Binding a bacterial helix-turn-helix protein with a minibinder

The target is a helix-turn-helix protein from Oscillospiraceae, possibly one domain of a longer chain. Its site spans several helices and their adjoining loops, where nonpolar side chains lie among acidic and other polar groups. The binder is a 68-residue miniprotein. All structures and effects on binding described here are computed, not measured.

Target sequence: MSNKISEENERYMQNLLCNIRLLRLEAGLSVKEMANIVGMEESLLLRLEAGEQADEFDSGHIFRYCHYFHVHPNELFGGWPIRRNAPPEP

Starting binder: SLTLEEAAKPILAFLVITFELGVRLGKTKEELKAFAEKEKKTWTEIFEHKEAVEKAISILNKLIEAVP

In the starting model, the binder's first helix lays Pro10, Ile11 and Phe14 against a nonpolar patch that includes the target's Ile62 and Phe77. Its second helix covers the target's Ser59 and Phe63. Each round is compared with the reference, the best design up to that point.

Round 1 makes E39M, and predicted binding is greatly reduced. The binder's Glu39, on the second helix, hydrogen-bonds to the target's Ser59, including its backbone, and rests against Asp58. With methionine, the binder has no reliable placement. A thioether is a poor substitute for a carboxylate as an acceptor, so the lost hydrogen bonds are the likely cause. The starting design remains the reference.

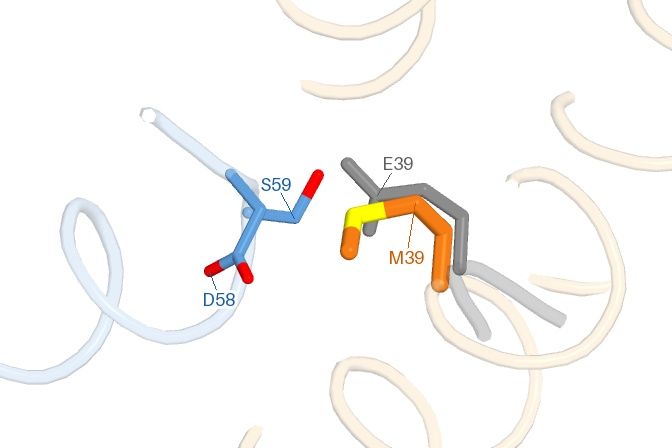
E39M near the target's Asp58 and Ser59, laid onto the earlier pose, with the old side chain gray, the new one orange and target residues blue. The close-ups each come from a single predicted structure, whose polar contacts are dashed; some don't hold up in repeat predictions, and the text doesn't count them.

Round 2, E6P+A13L+L15E, comes out far behind in the prediction and is dropped. On the binder's first helix, Ala13 sits against the target's Tyr12, while Glu6 and Leu15 only graze the target's Asn74 and Ser59. The variant finds no convincing pose. Proline may disturb the helix, leucine may crowd Tyr12, or glutamate may be unwelcome near an acidic surface; the three cannot be separated.

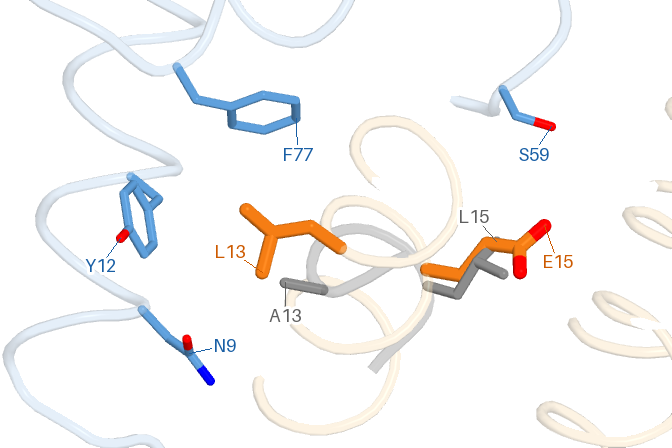
A13L and L15E with the target's Asn9, Tyr12, Ser59 and Phe77.

In round 3, A8F ranks higher and becomes the reference. The binder's Ala8, in the first helix, has no lasting contact with the target, and phenylalanine merely brushes the target's Asn74. So light a touch does not explain the gain.

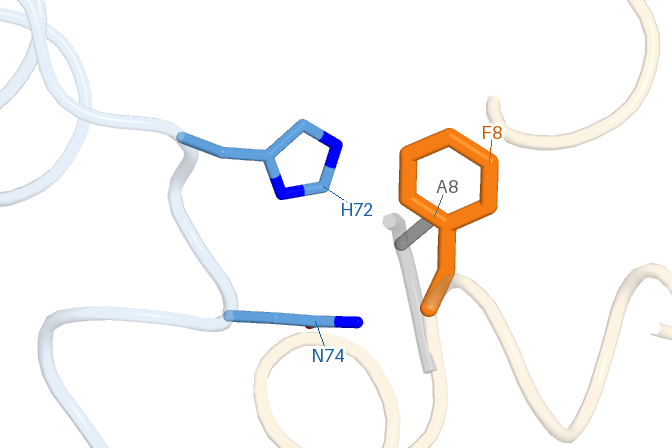
A8F beside the target's His72 and Asn74.

Round 4 tries I11M, and predicted binding is essentially unchanged. The binder's Ile11 lies against the target's Ile62, Pro73 and Phe77. Flexible methionine keeps these partners and reaches Ser59 and Phe63, while the binder's Thr42 also meets Ser59. Either nonpolar side chain seems adequate, and Ile11 stays.

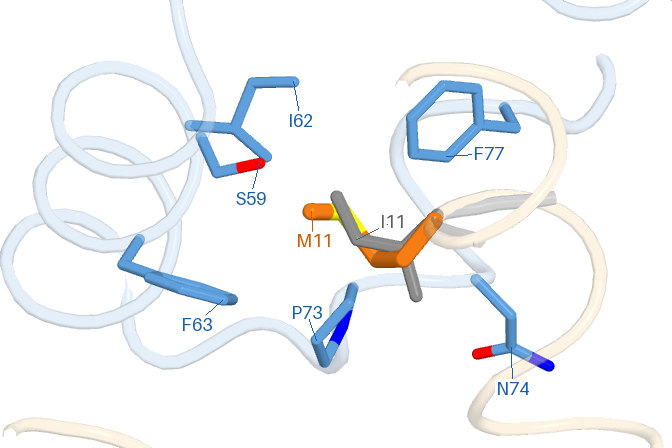
I11M among the target's Ser59, Ile62, Phe63, Pro73 and Phe77.

K27L+F35M+E39Y, in round 5, ranks far lower and is discarded. In the reference, the binder's loop residue Lys27 forms a salt bridge with the target's Asp55, which Phe35 of the second helix just touches. The variant cannot be docked with confidence. It gives up both that bridge and the Glu39 bonds to Ser59. Since replacing Glu39 alone was so costly, that loss may suffice, even though it removes a like charge near the target's Asp58.

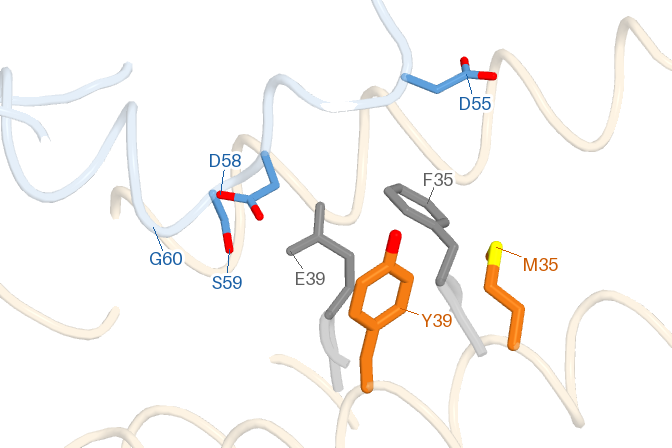
E39Y and F35M near the target's Asp55, Asp58 and Ser59.

With I11D+A13D+L21E in round 6, predicted binding falls sharply, and the reference stands. The binder's Ile11 and Ala13 face the target's nonpolar patch and Tyr12, and Leu21 lies along the target's loop from Gln53 to Asp55. No dependable pose emerges. Carboxylates are costly to bury, and one at position 21 could also repel Asp55, although no single mutation can be blamed.

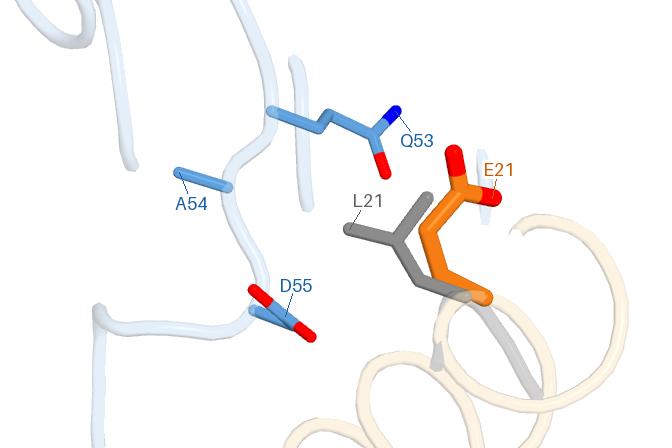
L21E laid onto the earlier pose, beside the target's Gln53, Ala54 and Asp55.

Round 7, E6Y+E20R+L25A, ranks level with the reference and is not kept. Along the binder's first helix, Tyr6 loses the faint contact with the target's Asn74, position 20 has no steady partner either way, and Ala25 only skims the Asp55 that leucine lay against. The binder's Thr42 again gains contact with Ser59. These positions appear peripheral and tolerant.

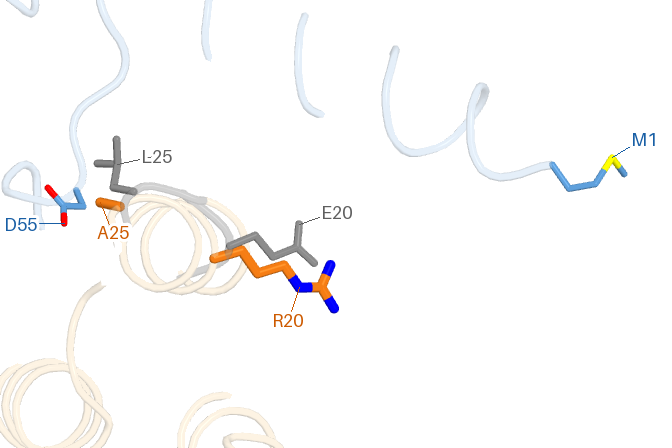
L25A and E20R with the target's Met1 and Asp55.

Round 8 combines L15G+T18L+L21Q and comes out well behind in the prediction, so it too is set aside. The binder's Leu15 lies at the fringe of the target's Ser59, while Thr18 and Leu21 both meet Asp55. The variant has no trustworthy bound arrangement. Glycine may weaken the helix, leucine may crowd Asp55, and glutamine may cover the loop less well.

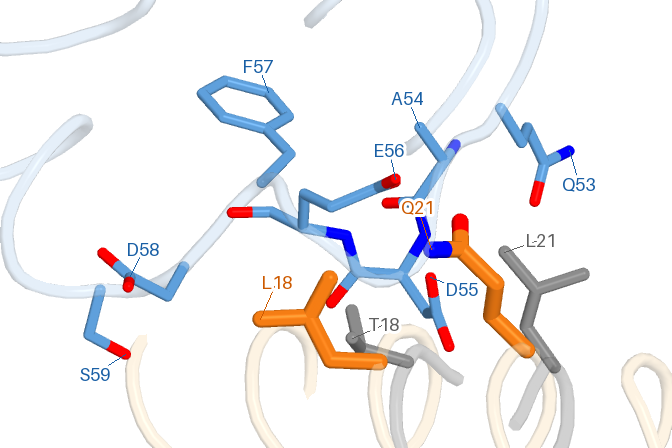
L21Q and T18L laid onto the earlier pose, along the target's loop from Gln53 to Asp58.

In round 9, F35W+K40Y+I46E greatly improves predicted binding and becomes the reference. All three lie in the binder's second helix. Trp35 loses the slight touch on the target's Asp55, and position 40 makes no steady contact before or after. Glu46 still lies against the target's Phe63, as isoleucine did, and adds a hydrogen bond to His67. Glutamate plausibly suits this border by offering a short hydrocarbon stem to the ring and a polar tip to the histidine.

Contacts shift along the first helix too. The binder's Glu6 gains a backbone hydrogen bond to the target's Asn74, Lys9 meets Tyr12, and Ala13 meets Asn9. Meanwhile, the binder's Ile11 leaves Ile62 and Phe77, and Phe14 leaves Leu16. Glu46 offers the most visible explanation, but no variant isolates it.

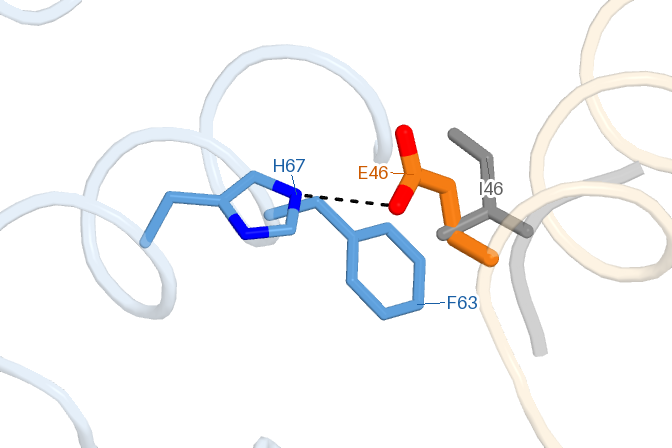
I46E near the target's Phe63 and His67, with the old binder laid onto the new pose.

A13R, in round 10, ranks much lower and is not retained. The binder's Ala13 fits against the target's Asn9 and Tyr12, and arginine keeps only Tyr12. The binder's Lys9 loses Tyr12 and its salt bridge with Glu8, and Leu2 leaves Asn74. New contacts, including a backbone hydrogen bond between the binder's Pro10 and Tyr12, do not compensate. The long side chain probably displaces the helix, and a need for smallness would also fit the earlier leucine and aspartate variants.

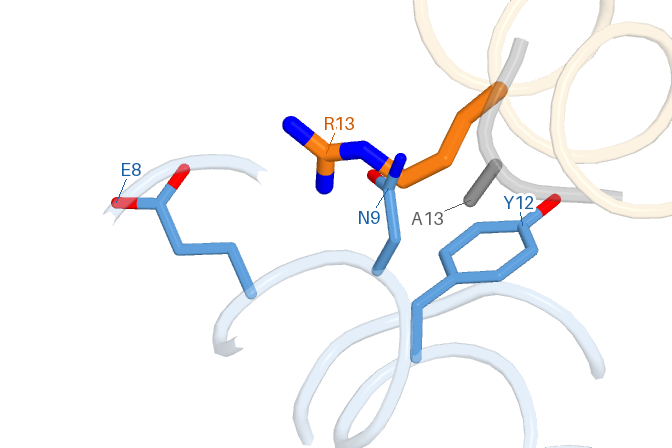
A13R with the target's Glu8, Asn9 and Tyr12.

Round 11 introduces E6D+A7T+E39K, and predicted binding is strongly reduced, leaving the reference in place. The binder's Asp6 preserves the backbone bond to the target's Asn74, and Thr7 meets that residue more fully than alanine did. Lys39 trades the hydrogen bonds to Ser59 for a salt bridge with Asp58. The binder's Trp43 picks up a bond to Ser59 and Phe14 regains Leu16, yet the design still trails. As with methionine and tyrosine, the likely deficit is the missing acceptor at position 39.

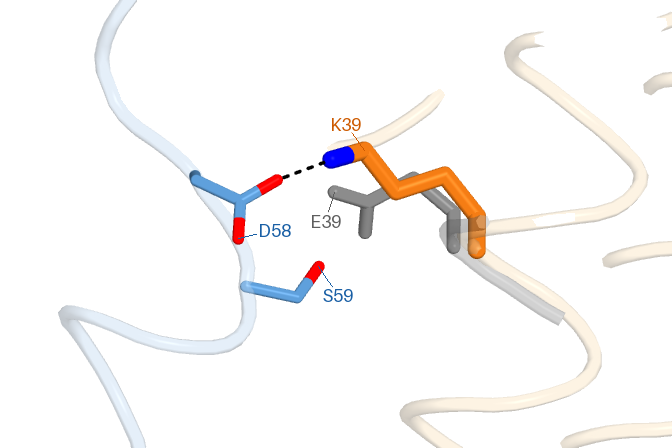
E39K beside the target's Asp58 and Ser59.

Round 12 makes V16I, with no real change in predicted binding. At this position in the binder's first helix, both side chains just graze the target's Asn9, so the added carbon seems to have little to do. Valine is kept.

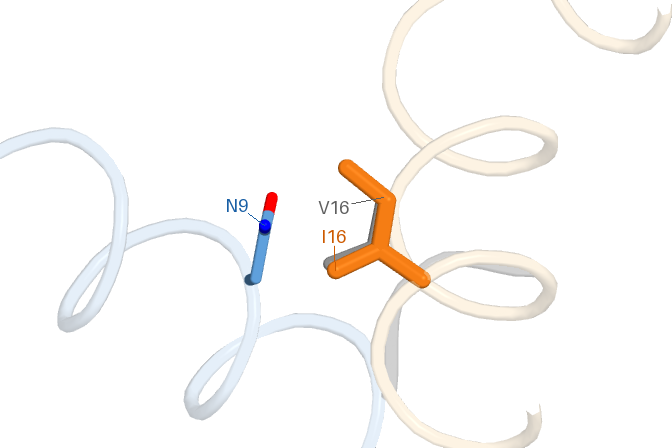
V16I near the target's Asn9.

F14W, in round 13, ranks about equal. The binder's Phe14 nestles among the target's Met13, Phe57, Asp58, Ser59, Ile62 and Phe77. Tryptophan keeps all of these and adds Leu16, while the binder's Ile17 loses Gln53. The pocket apparently accepts a larger ring without rewarding it, and Phe14 stays.

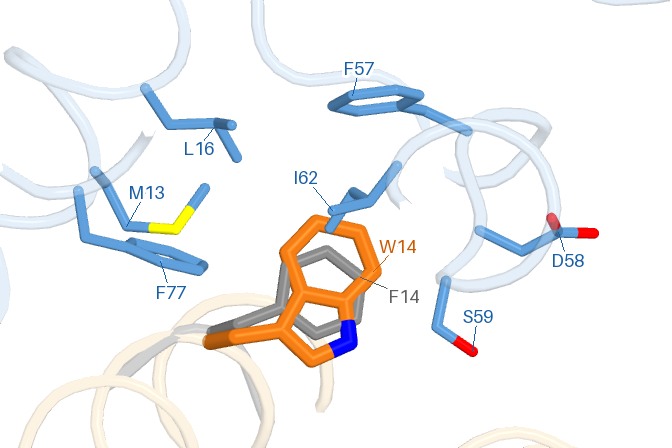
F14W among the target's Met13, Leu16, Phe57, Ile62 and Phe77.

In round 14, P10M+W43M+F47M comes out far behind in the prediction and is not adopted. The binder's Met10 keeps the target's Phe77 but exchanges Tyr12 for Pro73 and Asn74. Met43 retains Ser59 and Phe63, whereas Met47, in the loop after the second helix, keeps Phe63 but loses His72 and Pro73. The binder's Glu6 bond to Asn74 and Lys9 contacts with Glu8 and Tyr12 also vanish. Rigid rings may seat the binder better than flexible chains, though their separate roles are unresolved.

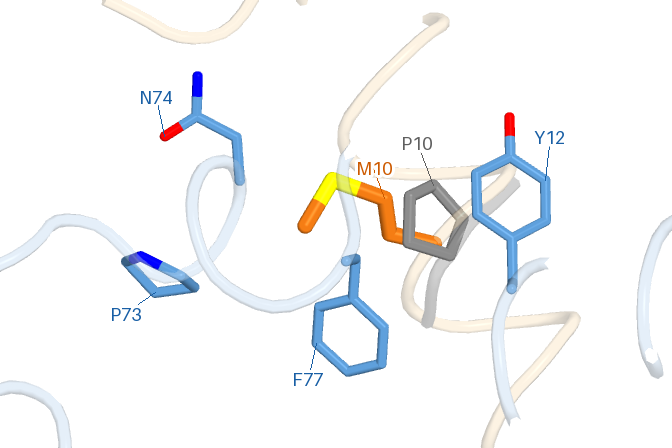
P10M with the target's Tyr12, Pro73, Asn74 and Phe77.

Round 15, K27D+E46G+E48D, ranks far below the reference, which is retained. The binder's Asp27 turns the salt bridge with the target's Asp55 into a meeting of like charges. Gly46 loses the bond to His67 and most contact with Phe63, and the binder's Ile17 slips off Gln53. In the loop, Asp48 keeps the hydrogen bond that glutamate made to the target's His72, so the other two mutations are the likelier causes.

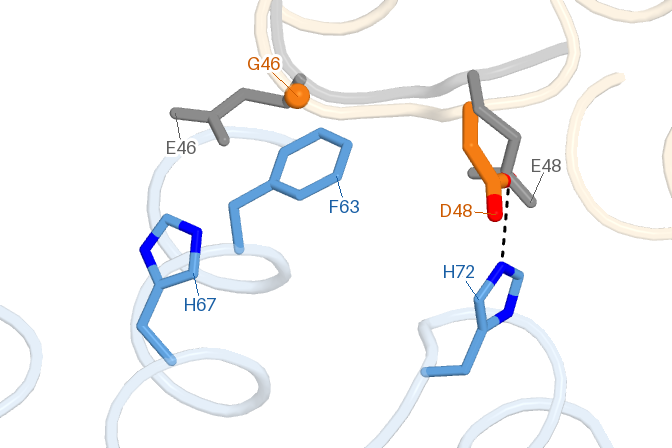
E46G and E48D near the target's Phe63, His67 and His72.

With K9Y+F14W+W43T in round 16, predicted binding drops steeply, and the mutations are discarded. No credible pose is found. Because F14W was neutral alone, suspicion falls on its companions. The binder's Tyr9 cannot replace lysine's salt bridge with the target's Glu8, and Thr43 offers much less surface than tryptophan for covering Ser59 and Phe63.

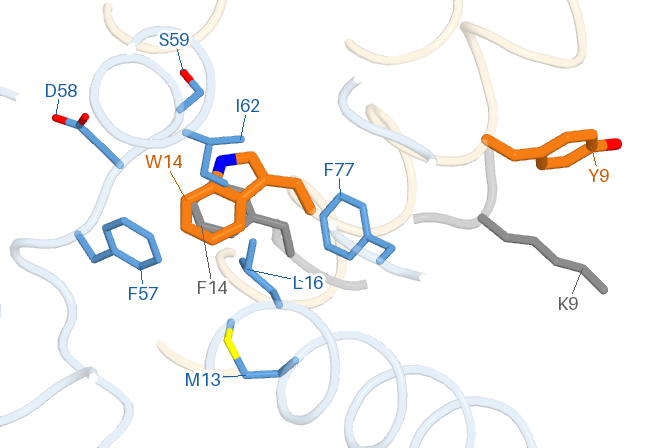
F14W and K9Y, with target residues including Met13, Phe57, Ile62 and Phe77.

Round 17 tries I17V, and predicted binding holds steady. In the binder's first helix, the shorter valine keeps the target's Asn9 and Met13 but no longer reaches Glu10 or Gln53. Those outer contacts seem dispensable, and the reference keeps isoleucine.

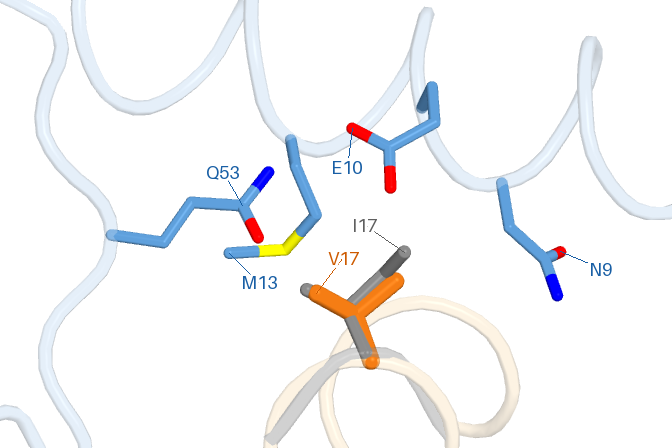
I17V with the target's Asn9, Glu10, Met13 and Gln53.

The best design overall is that of round 9, carrying A8F+F35W+K40Y+I46E. It ranks far above the start, and its interface is predicted with confidence.

Final binder: SLTLEEAFKPILAFLVITFELGVRLGKTKEELKAWAEKEYKTWTEEFEHKEAVEKAISILNKLIEAVP

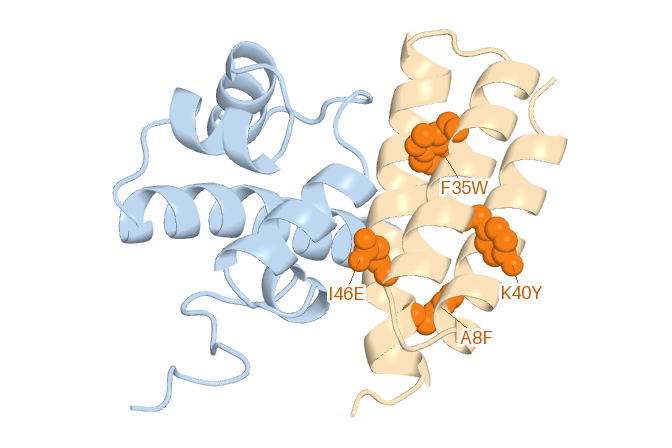
The final complex, with the target pale blue, the binder pale orange and side chains that differ from the start as orange spheres.

Against this target, the predictions favor a nonpolar center bordered by well-placed polar groups. The clearest preferences, supported by single mutations, are for glutamate at binder position 39, bonding to the target's Ser59, and a small residue at 13, against Asn9 and Tyr12. An aromatic ring at 14 fills the pocket by the target's Met13, Phe57, Ile62 and Phe77. Phenylalanine at 8 helps for unclear reasons, while conservative nonpolar swaps at 11, 14, 16 and 17 change little.

On the weaker evidence of combined mutations, the predictions also favor the binder's Pro10 by the target's Tyr12, Leu21 along the Gln53 loop, and Trp43 and Phe47 over Phe63. At the border they favor Glu46 beside the target's His67, introduced together with Trp35 and Tyr40, and lysines at 9 and 27 facing the target's Glu8 and Asp55. They argue against bulk at 13, acids on the nonpolar face or next to Asp55, and surrendering the Ser59 hydrogen bonds, even for a new salt bridge.